Interviewer: A tyrosine on one of the target's helices lies where the CDR1 and CDR3 loops of a nanobody come together. The target is sigma-70 region 2 from Christensenella, and residues are numbered sequentially along each chain, without an antibody numbering scheme.

The target sequence is: MDRGVYVNETKQQDKSKFFTQLCEPVIGSLYAYIRKNSNPSFLCNDIYQTTLMLAYENINSLRDEKKFKSWIFTIGRREIVRFNKRYKKEFFIDDVFPERSENLIPRDADIRSLEEQILLEEEKEKVARWLSRLSAADKQFLKYYYYDERTYAEISDIMHIKQGTLRVMHHRILKRLEKIAKGDEYGK

The starting nanobody is: QVQLVESGGGLVQAGGSLRLSCAASGSVSSIFRAGWYRQAPGKQREVVATSDYFGSTNYADSVKGRFTISRDNDKNTVDLQMNNLKPEDTADYYCRARIVLDDGSLSDYWGQGTQVTVSS

Computed backbone of the complex, before any changes:
Amino acid sequence: MDRGVYVNETKQQDKSKFFTQLCEPVIGSLYAYIRKNSNPSFLCNDIYQTTLMLAYENINSLRDEKKFKSWIFTIGRREIVRFNKRYKKEFFIDDVFPERSENLIPRDADIRSLEEQILLEEEKEKVARWLSRLSAADKQFLKYYYYDERTYAEISDIMHIKQGTLRVMHHRILKRLEKIAKGDEYGK
Amino acid sequence: QVQLVESGGGLVQAGGSLRLSCAASGSVSSIFRAGWYRQAPGKQREVVATSDYFGSTNYADSVKGRFTISRDNDKNTVDLQMNNLKPEDTADYYCRARIVLDDGSLSDYWGQGTQVTVSS
């Protein structure tokens, strides 16, 4: 047993440095692989970040550093499949409600409160702080939908994204905003 | 294509604080590594603080305990909180980042700098 490796640095700093060194030569190709295989394409950053987090959390199970690239790509491939599949399963919506399909997002009380706050003038500084934590594409969608009052059909033409994908994107953005708003409410 | 833009510099009294911010724009997917460097007139550029994606940080001995680097991977920003500033901290401060681009390539970028002046 080698207790000398517990020197003055924290175990988290050592793990982070070790992982970063292994990851740097492959991070660009990993991102490119995930981007090419994300469907819809906006899942890319979530899949990428989740892949890195899972790899980081599990790096101590890697027995041979020379296998790091194949190991992290295996994690990436699994997360690609899981995200793409879950996304389609959770948001497969038949065409029962075509005119009001943009309202097929589950509207619990928390989501309704969030949507009301997005539109209220007196909340706009708070909403601006929330929006500052979103990607440019997500902010642009929210602008079109809530402030410009465009339909999914109109946004689909502007952003070149199919309406079904926009509905799922919308739900994901609202869940992300819900988490951000809850964090802001607790002062964190 | 990719730009690193620093802000937050200026004139401050000794013992004061400043927060520098570095924002990456353009075809940026993520900042893999980032750091702040500084250069006083007539001197070589030196590392002040670095941060990797998963939170490992390193600081120059001269700033340890006074400066804190932080990053926001969702907004692609890297900040340097500078407390208890001393006249010897006077320099041009530069952001450097190793960035994963949208096409998957990995490259280093430098910002154009922001001036910090600490008066006694």

What kind of evidence do we have?

Designer: The structures and binding effects are all computed estimates, which only experiments could confirm. Each step makes a replacement in the binder and is compared with the working design, the best one so far.

Interviewer: What does Gly104→Ser do in CDR3?

Designer: Predicted binding is reduced. The glycine just grazes the target's Gly28, Ser29, Tyr31 and Ala32, and the serine variant has no reliable placement. There may be little room for a side chain so close to the helix, and glycine stays.

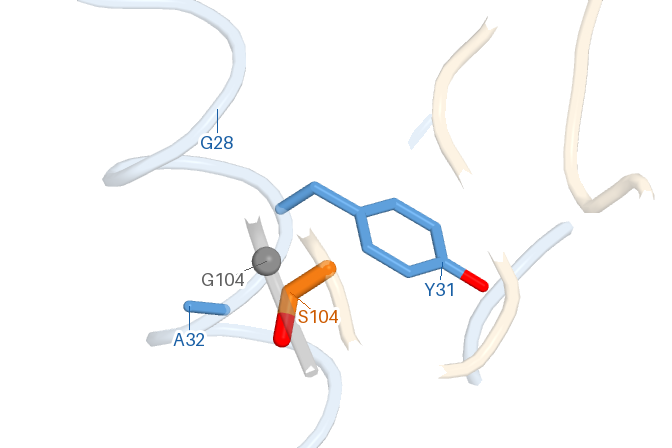
Gly104→Ser near target Gly28, Tyr31 and Ala32, with the old side chain gray, the new one orange and target residues blue. Throughout, dashed lines are the polar contacts of just the one model drawn; the text goes by what most predictions agree on, which may be fewer bonds.

Interviewer: And Ser56→Ala, in CDR2?

Designer: That is predicted to strengthen binding. Serine hydrogen-bonds to target Gln13 and rests against Ser16. Alanine keeps the backbone hydrogen bond to Ser16 and lies against Gln13 and Lys17, while binder Arg33 gains packing with target Glu24. A methyl group probably suits the carbon-rich stems of glutamine and lysine. Ala56 enters the working design.

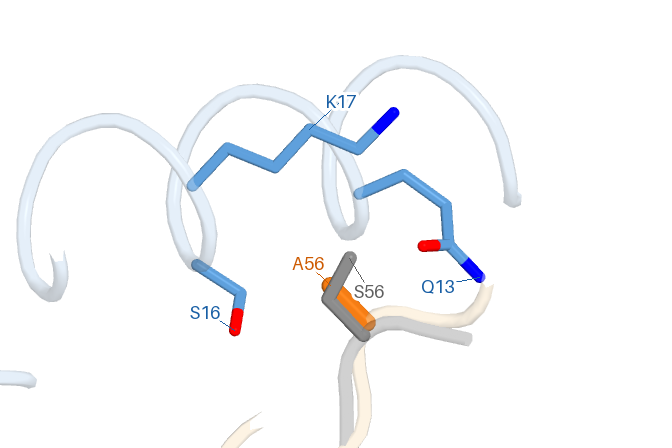
Ser56→Ala with target Gln13, Ser16 and Lys17.

Interviewer: How does Gly104→Thr fare?

Designer: It is expected to be a much weaker binder. Where glycine sits lightly against the target helix, threonine brings a branched side chain, and the complex becomes uncertain. A larger penalty than serine's fits the idea of a tight space.

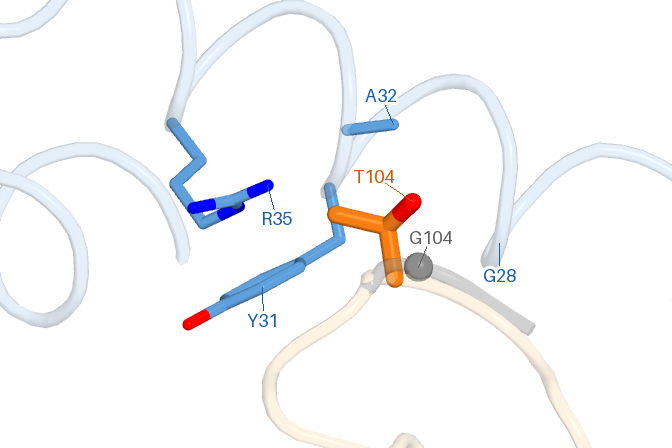
Gly104→Thr in an overlay with target Gly28, Tyr31, Ala32 and Arg35.

Interviewer: What about Ser29→Met, in CDR1?

Designer: The replacement is predicted to be damaging. Serine touches target Tyr31, the tyrosine between the loops, and hydrogen-bonds to it in this working design. Methionine may be too long for the spot, though there is no dependable structure to show it.

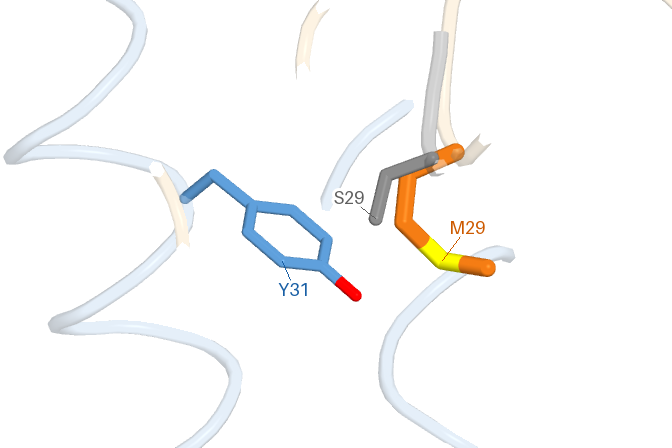
Ser29→Met beside target Tyr31.

Interviewer: What happens with Asp52→Gln, in CDR2?

Designer: Predicted binding is sharply reduced. Aspartate hydrogen-bonds to target Ser16 and Thr20 and nestles against the latter. Glutamine is longer, and its polar end may fit poorly here, but the variant cannot be positioned with confidence. Aspartate remains.

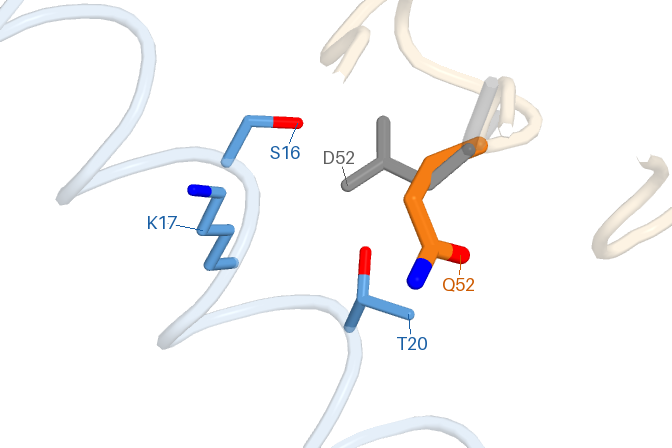
Asp52→Gln in an overlay with target Ser16, Lys17 and Thr20.

Interviewer: In the same loop, what does Phe54→Tyr give?

Designer: A far inferior design by the score. Phenylalanine sits in a hydrophobic patch formed by target Phe19, Leu52, Met53 and Tyr56. Tyrosine adds only a hydroxyl, yet no convincing complex emerges. Crowding, or the cost of burying a polar group, could explain that.

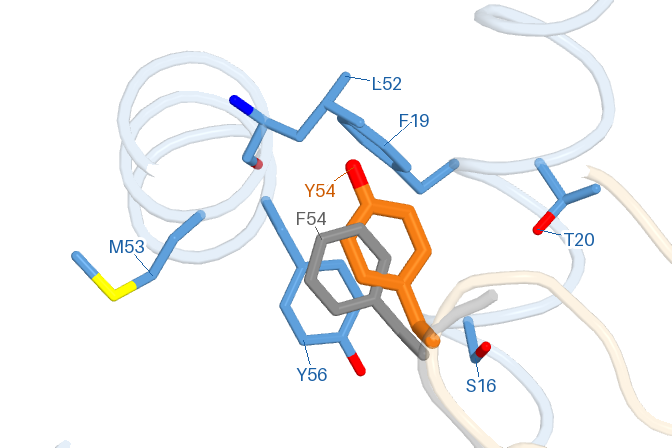
Phe54→Tyr in an overlay with target Phe19, Leu52, Met53 and Tyr56.

Interviewer: And Val100→Thr, in CDR3?

Designer: It is predicted to weaken binding greatly. Valine leans on target Ile27 and Tyr31. Threonine has nearly the same shape, with a hydroxyl in place of a methyl, so polarity is the likely problem, although the variant's placement is too uncertain to say more.

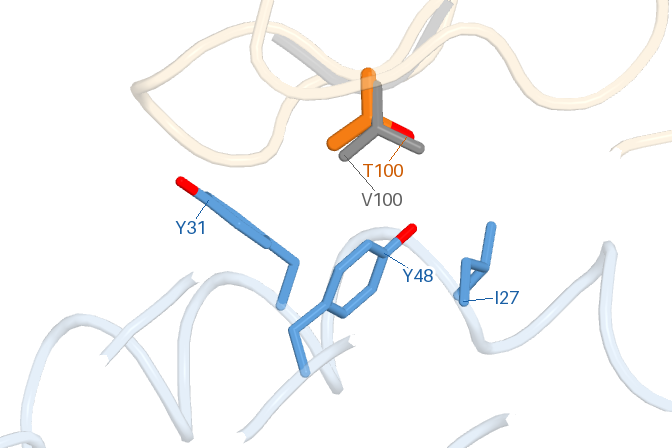
Val100→Thr in an overlay with target Ile27, Tyr31 and Tyr48.

Interviewer: What is the effect of Tyr53→Asp, in CDR2?

Designer: Predicted binding is heavily reduced. The binder's tyrosine lies against target Leu52, and the aspartate variant finds no clear binding position. A short, charged side chain is presumably a poor substitute for a ring covering a leucine.

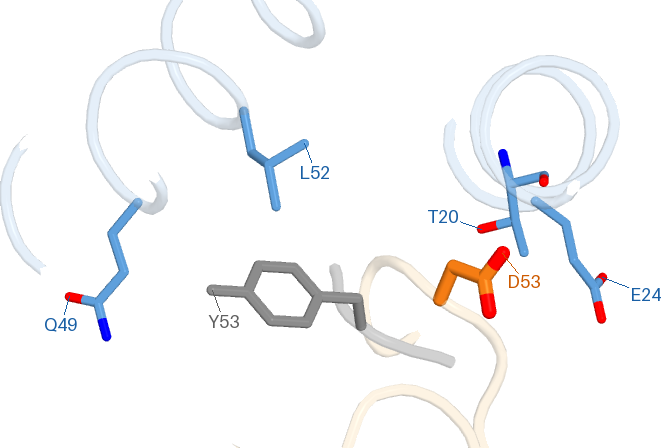
Tyr53→Asp in an overlay with target Thr20, Glu24, Gln49 and Leu52.

Interviewer: How about Ser30→Tyr, in CDR1?

Designer: That is predicted to be very damaging. Serine both touches and hydrogen-bonds to target Tyr48. A bulky ring probably cannot reproduce that close approach, but the new contacts cannot be read reliably. The working design still carries only Ser56→Ala.

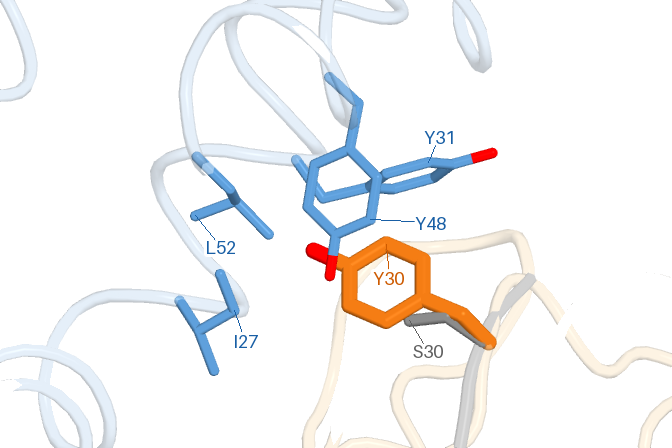
Ser30→Tyr in an overlay with target Ile27, Tyr31, Tyr48 and Leu52.

Interviewer: What comes of Asp102→Trp, in CDR3?

Designer: Predicted binding is improved. Aspartate's link to target Arg35 is a backbone hydrogen bond, with no modelled salt bridge. Tryptophan preserves that bond and also settles against the arginine. Aromatic rings often pair well with arginine's flat, charged end, which may account for the gain. Trp102 is carried forward.

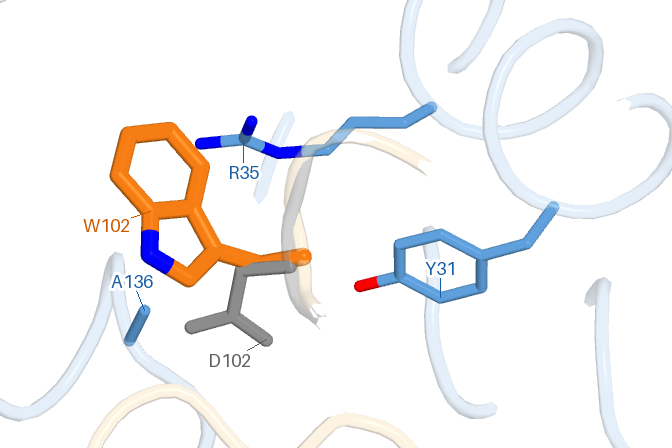
Asp102→Trp in an overlay with target Tyr31, Arg35 and Ala136.

Interviewer: Back in CDR1, what does Ser29→Ala do?

Designer: It is expected to give a much stronger binder. In the current working design, serine touches target Tyr31 without the earlier hydrogen bond. Alanine keeps that contact, and binder Trp102 now reaches Tyr31 too. My inference is that dropping the hydroxyl lets both loops fit around the ring, without the bulk that methionine brings. Ala29 joins Ala56 and Trp102.

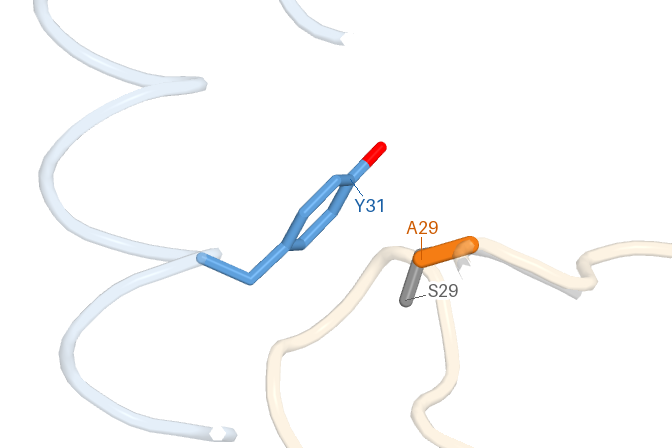
Ser29→Ala in an overlay with target Tyr31.

Interviewer: And Phe32→Leu, further along that loop?

Designer: Predicted binding is essentially unchanged. Phenylalanine spans target Thr20, Cys23, Glu24 and Ile27, whereas leucine reaches only Thr20 and Glu24. Binder Val100 also loses touch with target Tyr31. New packing by binder Arg33 and Asp52, against target Thr20 and Ser16 respectively, may compensate. The working design keeps phenylalanine.

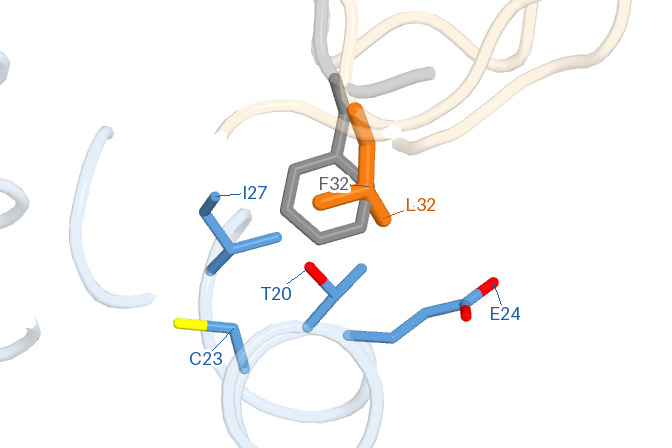
Phe32→Leu with target Thr20, Cys23, Glu24 and Ile27.

Interviewer: What about Phe54→Ser, in CDR2?

Designer: This step is predicted to weaken binding severely. Serine is too small and polar to stand in for a ring among target Phe19, Leu52, Met53 and Tyr56, and no trustworthy arrangement results. Together with the tyrosine result, this suggests that the patch needs to be filled by something nonpolar.

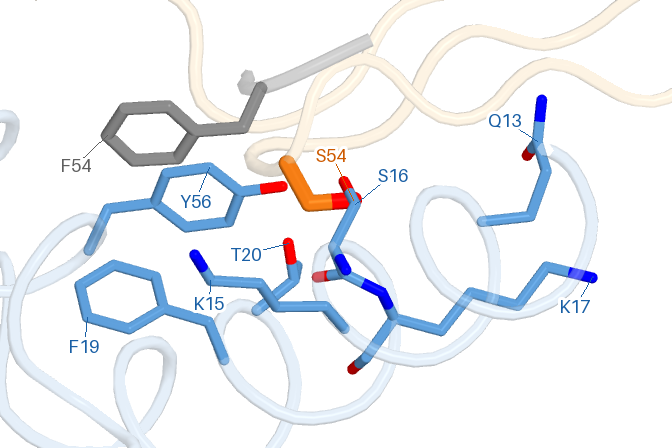
Phe54→Ser in an overlay with target Ser16, Phe19, Thr20 and Tyr56.

Interviewer: How does Val100→Pro, in CDR3, compare?

Designer: It is inferior by the score. Proline retains valine's contacts with target Ile27 and Tyr31. Binder Gly104 gains a backbone-to-backbone hydrogen bond with target Ser29, and binder Leu106 meets target Glu24, but Trp102 comes away from the target's Tyr31. Proline may reshape the loop at a cost the new contacts do not repay.

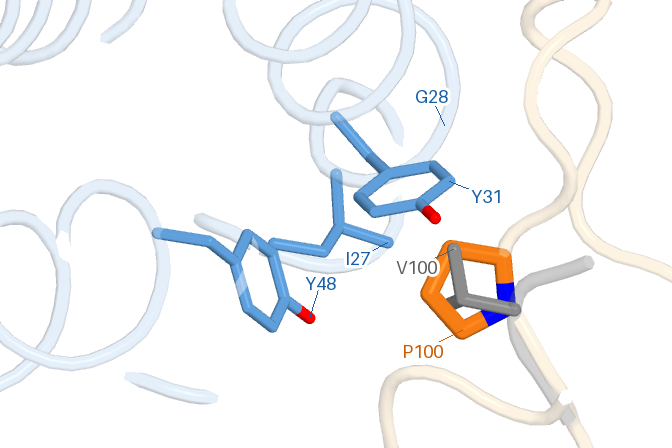
Val100→Pro with target Ile27, Gly28, Tyr31 and Tyr48.

Interviewer: And Val100→Met?

Designer: Predicted binding is greatly reduced. Methionine still meets target Ile27 and Tyr31 and extends to Tyr48, while binder Ala56 loses contact with target Lys17. Those contacts do not explain so large a drop, though the longer side chain might shift the binder. Valine stays.

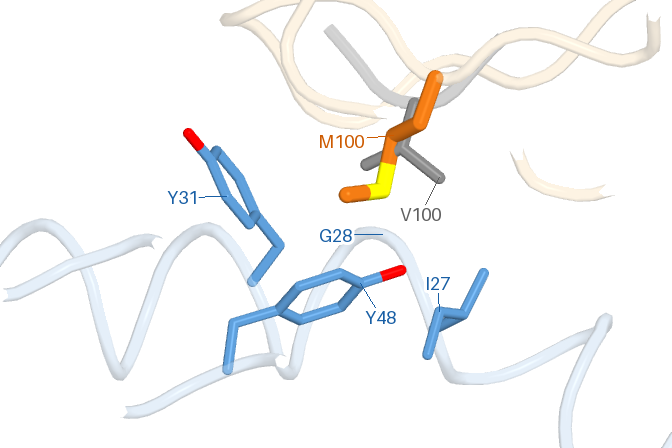
Val100→Met with target Ile27, Gly28, Tyr31 and Tyr48.

Interviewer: Trp102→Asp restores the starting residue in CDR3. What follows?

Designer: The variant is expected to be a weaker binder. Aspartate keeps the backbone hydrogen bond to target Arg35 and forms a hydrogen bond to Tyr31, but tryptophan's packing against both is gone. Broad contact seems to be worth more here than the added polar bond, so Trp102 is retained.

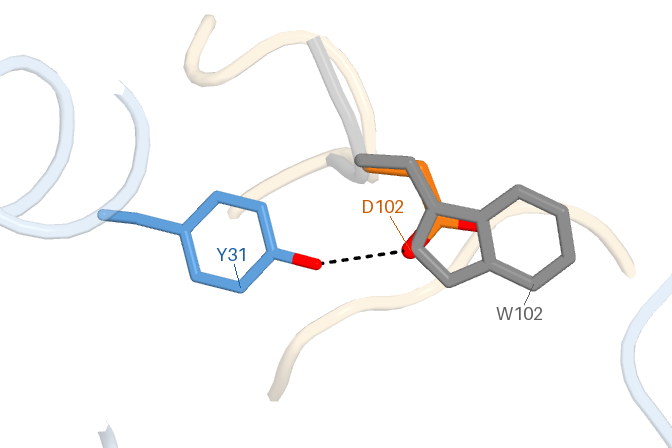
Trp102→Asp in an overlay with target Tyr31.

Interviewer: What does Val100→Thr do now that the binder has Ala29 and Trp102?

Designer: It is again predicted to be highly damaging. This time the contacts can be read: threonine holds on to target Tyr31 but loses Ile27. That supports the inference that this position needs valine's nonpolar surface as well as its compact shape.

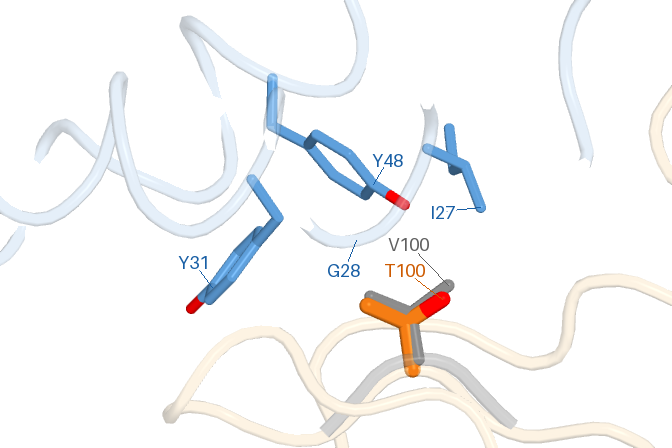
Val100→Thr with target Ile27, Gly28, Tyr31 and Tyr48.

Interviewer: And Asp52→Leu, in CDR2?

Designer: It is predicted to be tolerated, with about the same binding. Leucine gives up the hydrogen bonds to target Ser16 and Thr20, stays against Thr20 and adds contact with Lys17. So neither the charge nor those bonds appear essential, and their loss alone is unlikely to explain the glutamine result. Perhaps leucine compensates through nonpolar contact in a way glutamine cannot. With no clear gain, aspartate stays.

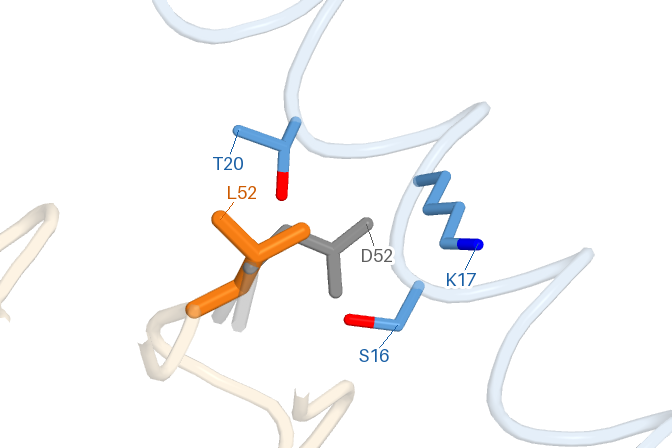
Asp52→Leu with target Ser16, Lys17 and Thr20.

Interviewer: Which design comes out best overall?

Designer: The one carrying Ser29→Ala/Ser56→Ala/Asp102→Trp. It is expected to be a much stronger binder than the start, although its modelled interface is only moderately confident.

Its sequence is: QVQLVESGGGLVQAGGSLRLSCAASGSVASIFRAGWYRQAPGKQREVVATSDYFGATNYADSVKGRFTISRDNDKNTVDLQMNNLKPEDTADYYCRARIVLWDGSLSDYWGQGTQVTVSS

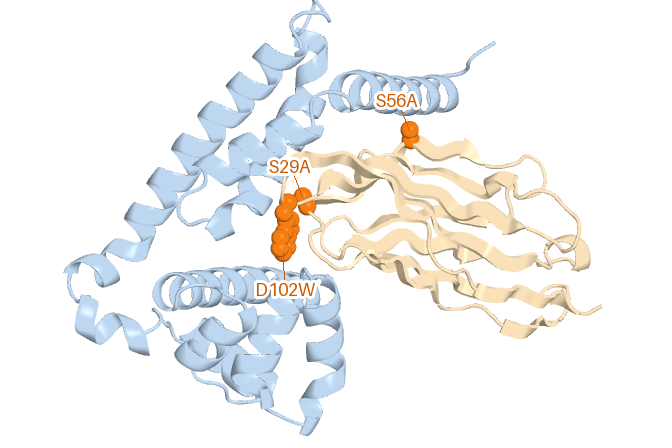
The whole final complex, with the target pale blue, the binder pale orange and the side chains that differ from the start as orange spheres.

Interviewer: What does this target want from a binder?

Designer: The predictions favor closely fitted nonpolar side chains against its helices. The binder's Phe54 fills the patch of target Phe19, Leu52, Met53 and Tyr56, with binder Tyr53 covering the same leucine. Around target Tyr31, they favor a small alanine at binder position 29, a compact valine at 100 that also meets target Ile27, and a broad tryptophan at 102 that also lies against target Arg35. Alanine is preferred to serine at binder position 56.

Polar contacts frame that packing. Binder Ser30 hydrogen-bonds to target Tyr48, and binder Arg33 and Arg98 form salt bridges with target Glu24, though no step tests those arginines. Binder positions 32 and 52 allow some latitude, since each accepts leucine.

On the binder, the predictions argue against adding a side chain at Gly104, bulk at 29 or 30, glutamine at 52, aspartate at 53, a hydroxyl at 54 or 100, and proline or methionine at 100. Extra contact appears to help only when the side chain fits the space available.